How can a nanobody grip a surface where oily side chains lie beside charged ones? This site on the Large polyvalent protein-associated domain-containing protein mixes hydrophobic residues, on helices and loops, with several glutamates. Burying the former is generally favorable, while stripping water from the latter has a cost.

All structures and changes in binding described here are computed, and none has been checked by experiment.

Target: MSKEANEVVLCVSNAYQKKFYLNENFNGLPQSIRDELKIMCVIYTEDIGGVLELVYDEAGNLELRTSCKEGDFCYDEIGSVLKIKQLRNEKRELLEALEMYYKVLYLGEGLEALDEEEKDE

Starting nanobody: EVQLVESGGGVVQPGGSLRLSCAASGFRLVISLMSWVRQAPGKGPEWVSRIFVFVDVIYYADSVKGRFTISRDNSKNTLYLQMNSLRPEDTALYYCARMDLKPREIESSSQGTLVTVSS

Numbering is sequential along each chain, not by an antibody scheme. Residues belong to the nanobody unless called the target's. Each candidate modifies the working design, the best so far.

## Candidate 1: R104G

R104 rests against target L114. How is binding affected by R104G? Very negatively, the prediction says. No reliable bound arrangement emerges. Glycine removes the side chain and may also loosen the binding loop.

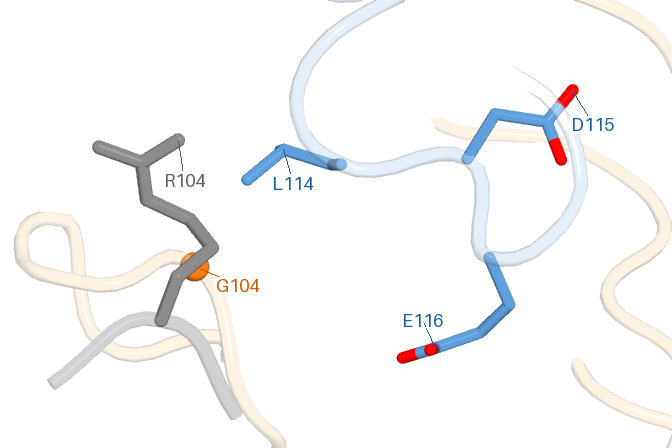
R104G near target L114, D115 and E116, with the old side chain gray, the new residue orange and the target blue. Only one of the repeated predictions is pictured each time, with dashes for its possible hydrogen bonds; the discussion ignores those that don't recur across predictions.

## Candidate 2: F52L

F52 nestles among target M100, Y101 and L111. Does F52L make the association less stable? Yes, it is predicted to be far less stable. The nanobody cannot be placed with confidence, suggesting that leucine poorly replaces the broad, flat ring.

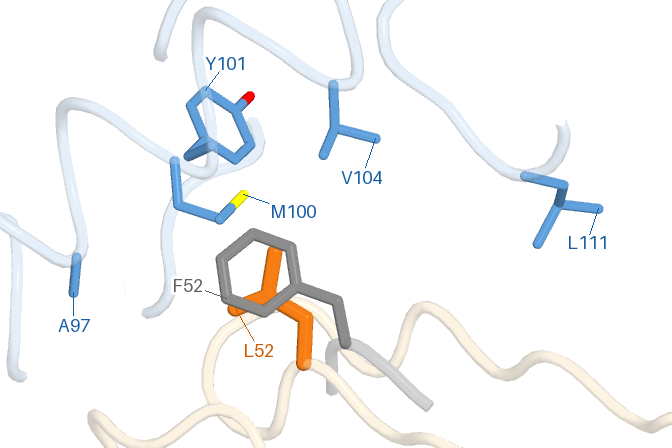
F52L beside target M100, Y101 and L111.

## Candidate 3: L101M

L101 lies on a target helix at E96, A97 and M100. Does L101M improve binding? No, it is a predicted regression. Methionine keeps those partners, but K102 now approaches target K103. Repulsion between the lysines, or methionine's flexibility, may be responsible.

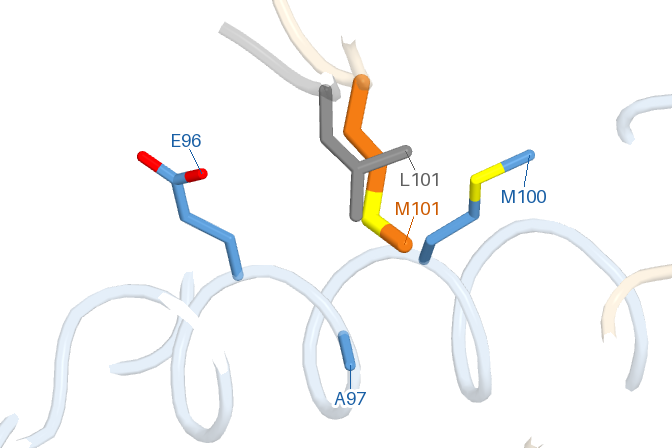
L101M against target E96, A97 and M100.

## Candidate 4: I31T and R104Y

I31 touches target I33 and A97, and R104 touches target L114. How do I31T and R104Y together affect binding? Modelled binding falls sharply. With no dependable structure and neither swap isolated, the blame cannot be assigned.

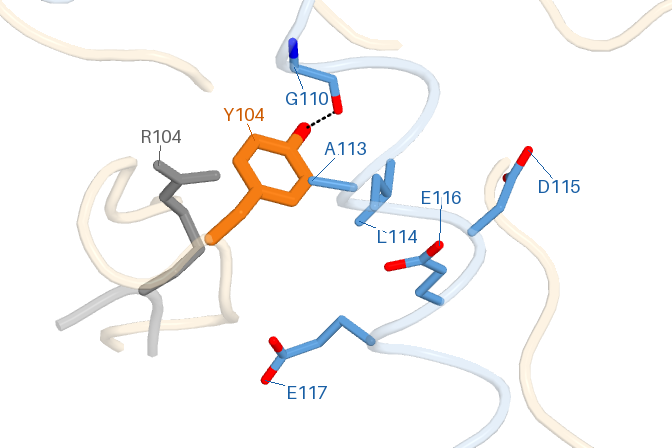
R104Y near target A113, L114 and D115.

## Candidate 5: V55A

V55 contacts target Y101 and L105. Does V55A destabilize the association? No, the computed association becomes more stable, and the swap is kept. Alanine has no lasting contact, but the nanobody shifts. F52 gains target V104 and V53 gains target A97 and Y101, while I31 leaves target I33 and A97 and V57 leaves target V104. A smaller side chain may let its neighbors settle better.

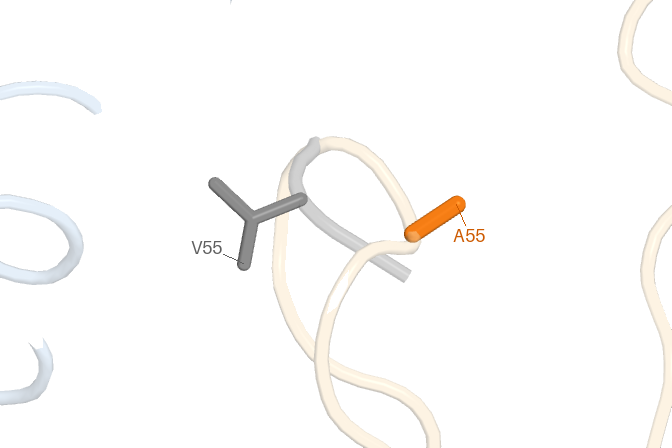
V55A, with the old nanobody overlaid on the new pose.

## Candidate 6: Y59V

Y59 leans on L111 in a target loop. Is Y59V an improvement? No, predicted binding declines. Valine still reaches target L111, but the nanobody moves, so the larger ring may help hold its orientation.

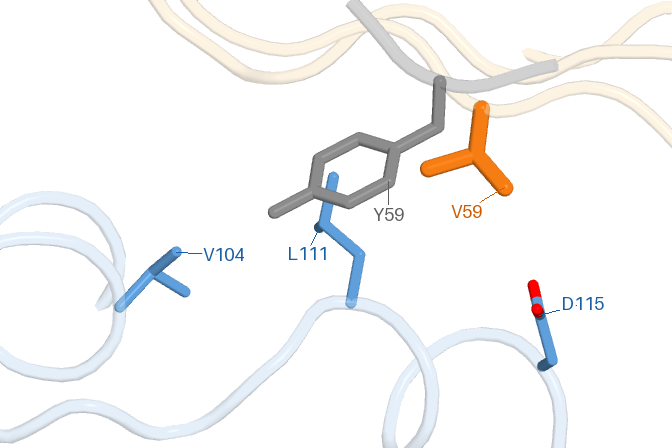
Y59V near target V104, L111 and D115.

## Candidate 7: R50L and F52Y

R50 forms a salt bridge with target D115, and F52 touches target M100, Y101, V104 and L111. How does binding respond to R50L with F52Y? Negatively, in the model. L50 meets target L114, while Y52 retains only target V104 and L111. Despite some new contacts elsewhere, L101 leaves target E96 and K102 loses its salt bridge to target E99. Either swap could be at fault.

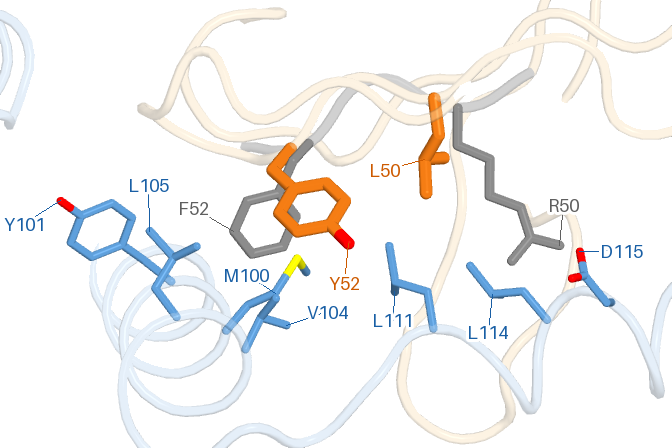
R50L and F52Y near target M100, Y101, V104, L111, L114 and D115.

## Candidate 8: R104G

In the current working design, R104 lies against target M100. Does R104G make this association less stable? No, predicted stability is about the same, and the swap is not kept. Glycine makes no consistent contact. K102 loses both its attraction to target E99 and its closeness to target K103, changes that may offset each other.

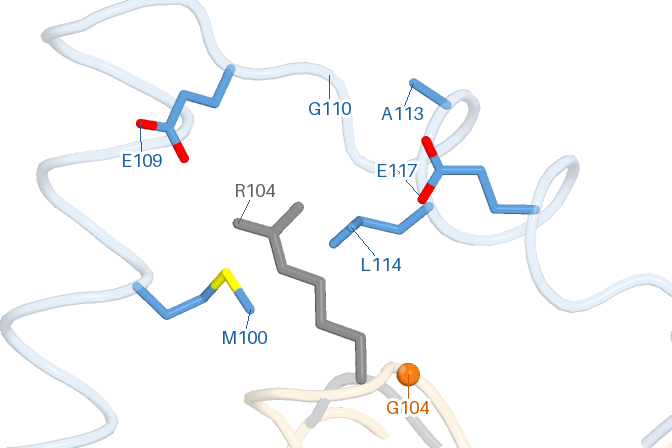
R104G near target M100, G110 and L114.

## Candidate 9: R50H

R50 pairs with target D115. Does R50H improve binding? No, computed binding is neither better nor worse, so arginine stays. Histidine finds no regular partner, Y59 gains target L114, and F52 loses target L111. That salt bridge appears dispensable.

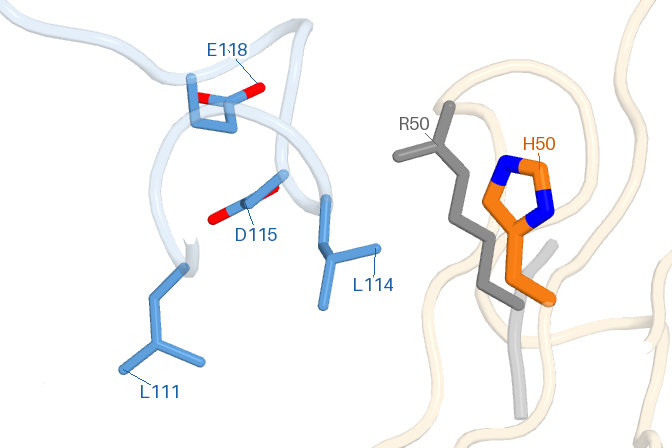
R50H near target L111, L114 and D115.

## Candidate 10: V30I and F54L

V30 touches target P30 and I33, and F54 sits among target L29, P30, I33, A97, L98 and Y101. How is binding affected by V30I with F54L? Positively, by prediction, and both carry forward. I30 touches only target P30, L54 keeps all the ring's partners except that proline, and V53 gains target M100. Leucine may fit this hydrophobic pocket more comfortably, but neither swap can be credited alone.

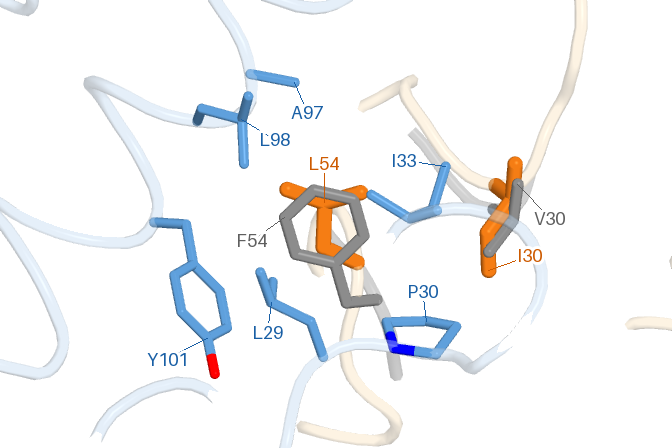
V30I and F54L among target L29, P30, I33, A97, L98 and Y101.

## Candidate 11: I30G

I30 rests on target P30. Does I30G weaken the association? No, the modelled association becomes more stable, and glycine joins the working design. It has no firm contact itself, but F52, L54 and A55 gain target A97, P30 and Y101, respectively. I31 leaves target L94, and F52 leaves target V104 and L105. Less bulk or a freer backbone may allow better packing nearby.

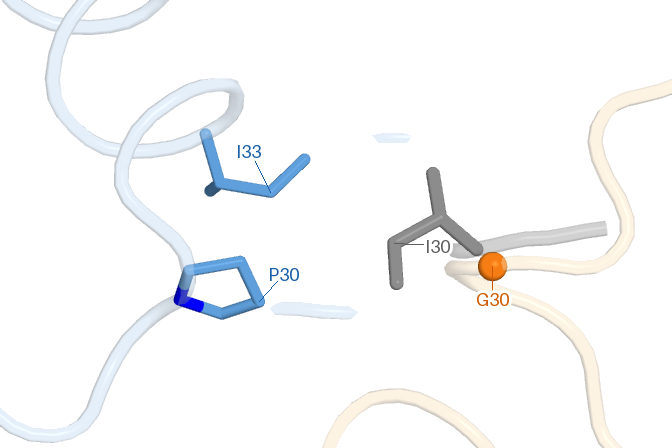
I30G beside target P30 and I33.

## Candidate 12: K102N

K102 makes a salt bridge to target E99. Does K102N represent an improvement? No, it is a large predicted regression. Asparagine merely grazes target N61 and K103. Being short and neutral, it probably cannot replace the charge pairing.

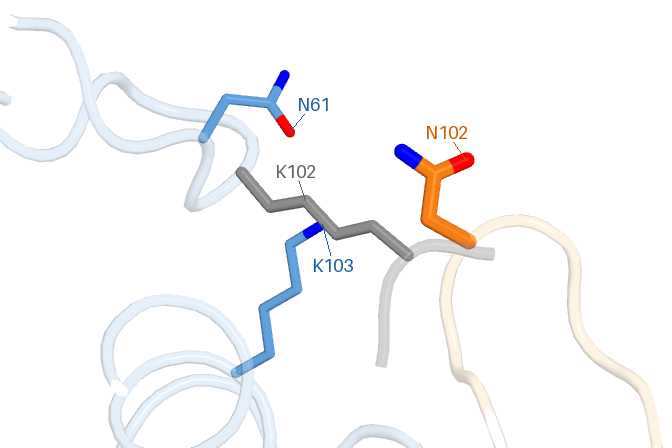
K102N near target N61 and K103, with the old nanobody overlaid on the new pose.

## Candidate 13: I31W

I31 now lies against target E93. What does I31W do to binding? It is expected to weaken it greatly. Tryptophan spreads over target I33, E93, L94 and A97, and the nanobody shifts. R28 trades its salt bridge with target E36 for one with target E93, F52 loses target A97, and L54 loses target L29. The bulky ring seems to gain contacts at its neighbors' expense.

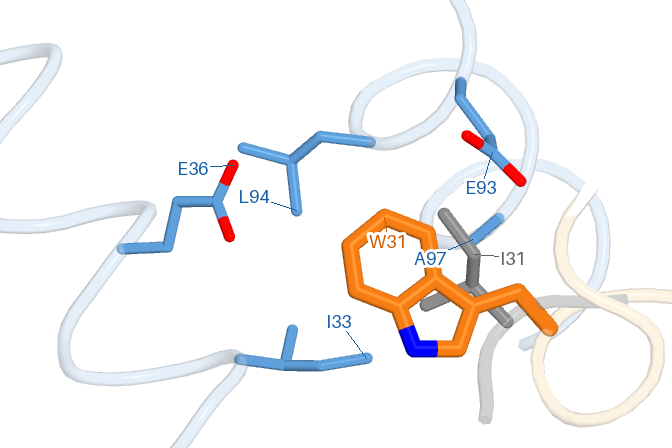
I31W among target I33, E36, E93, L94 and A97.

## Candidate 14: V57Y

V57 touches target V104. Does V57Y make the complex less stable? Yes, much less, according to the prediction. Tyrosine meets target L111 and hydrogen-bonds to target D115, while R50 pairs with target E118. However, L54 loses target L29 and A55 exchanges target Y101 for V104. The polar gains may not repay the disturbed hydrophobic packing.

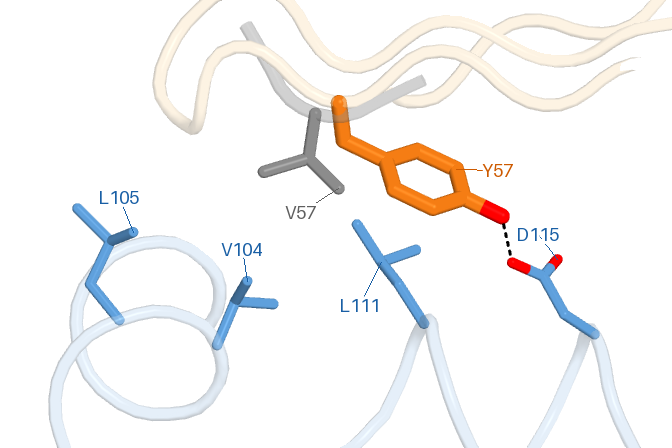
V57Y near target V104, L111 and D115.

## Candidate 15: R50Y and F52I

R50 only brushes target L111, E112 and L114, whereas F52 presses on target A97, M100 and Y101. Is R50Y with F52I an improvement? No, modelled binding worsens. Y50 has no settled partner, I52 touches target M100 and V104, and L101 loses target A97. Losing the phenylalanine ring is a plausible cause, though the swaps are not separated.

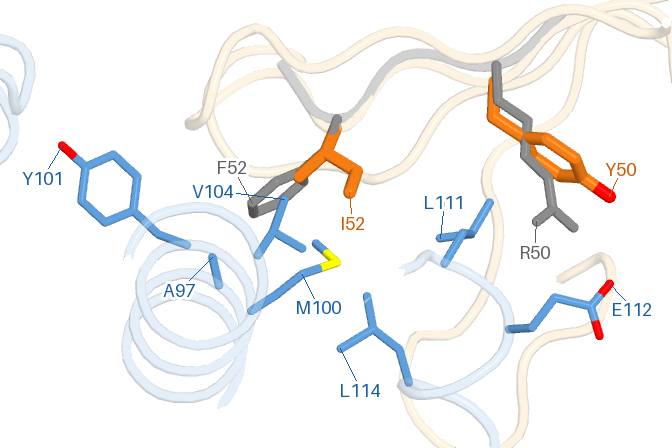
R50Y and F52I near target A97, M100, Y101, V104 and L111.

## Candidate 16: K102H

K102 pairs with the negative charge of target E99. How is binding affected by K102H? Negatively, as computed. Histidine hydrogen-bonds to that glutamate, and L101 loses target A97. A mostly neutral hydrogen-bond donor appears to replace lysine only in part.

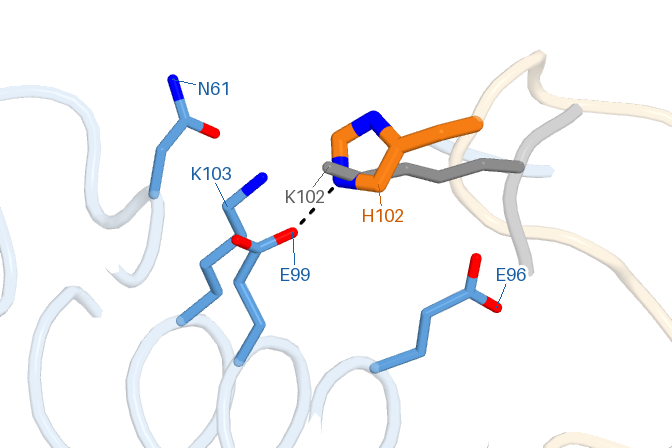
K102H near target E96, E99 and K103.

## Candidate 17: L54Y

L54 fits among target L29, P30, A97 and Y101. Does L54Y destabilize the association? Yes, predicted stability drops steeply, and no trustworthy pose results. Since phenylalanine fits here in earlier designs, tyrosine's hydroxyl may be too polar or reach too far for this pocket.

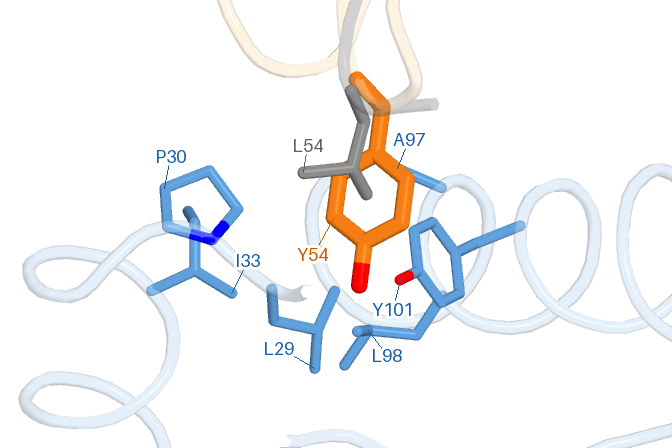
L54Y overlaid on the earlier design's pose, among target L29, P30, A97 and Y101.

## Candidate 18: R104G

R104 now just skims target M100 and G110. Does R104G improve binding in this setting? No, it is a computed regression. Glycine holds no contact, and the loss of such light touches hardly explains the result. Its cost varies between designs, perhaps through effects on loop shape.

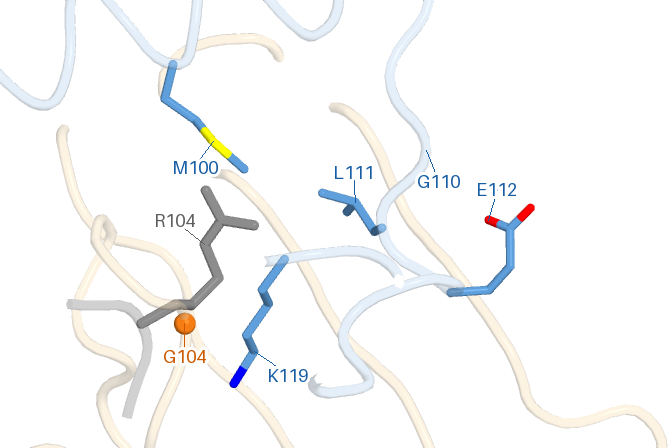
R104G near target M100, G110 and L111.

## Candidate 19: I58T

I58 has no persistent contact with the target. How does I58T affect binding? Positively, in the prediction, and the swap is kept. Threonine only grazes target L111, so the contacts leave the gain unexplained.

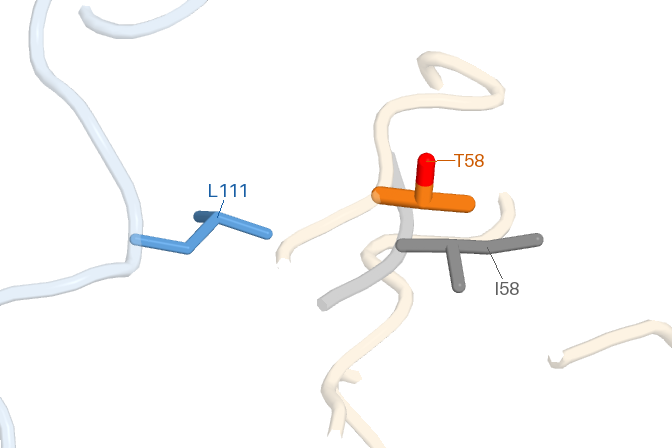
I58T beside target L111.

## What the target favors

Candidate 19 is the best overall. It differs from the start by V30G, F54L, V55A and I58T, and is predicted to bind far better, with a confidently modelled interface.

Final nanobody: EVQLVESGGGVVQPGGSLRLSCAASGFRLGISLMSWVRQAPGKGPEWVSRIFVLADVTYYADSVKGRFTISRDNSKNTLYLQMNSLRPEDTALYYCARMDLKPREIESSSQGTLVTVSS

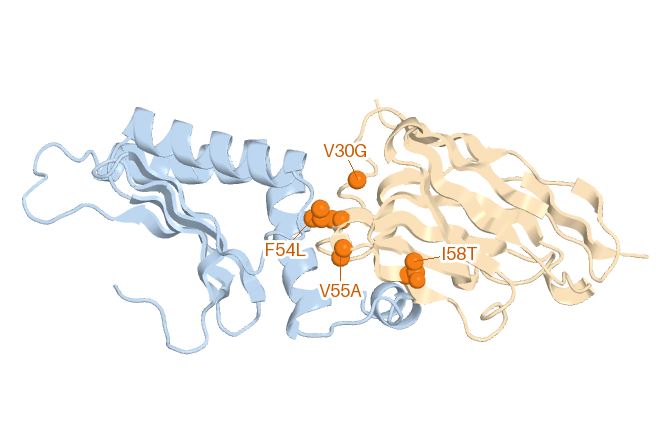
The final complex, with the target pale blue, the nanobody pale orange and the side chains that differ from the start as orange spheres.

The predictions favor a hydrophobic center over the target helix bearing A97, M100 and Y101. That means phenylalanine at binder position 52, leucine at 101, and a nonpolar residue such as leucine at 54, reaching target L29 and P30. L33, a compact V57 and an aromatic Y59 extend the surface to target L111.

Around this center, the models pair positive charges with glutamates. K102 with target E99 is the best supported pairing. R28 and R98 pair with target E36 and E93, but neither is swapped here. Small residues at binder positions 30 and 55 are favored, apparently because they let neighbors settle, and threonine is preferred at 58.

The predictions argue against tryptophan at binder position 31, tyrosine at 54 or 57, and removing the ring at 52 or the charge at 102. Arginine is the safer choice at 104, where glycine is at best neutral. Extra contacts alone do not ensure better predicted binding, particularly when they come with disturbed packing at the center.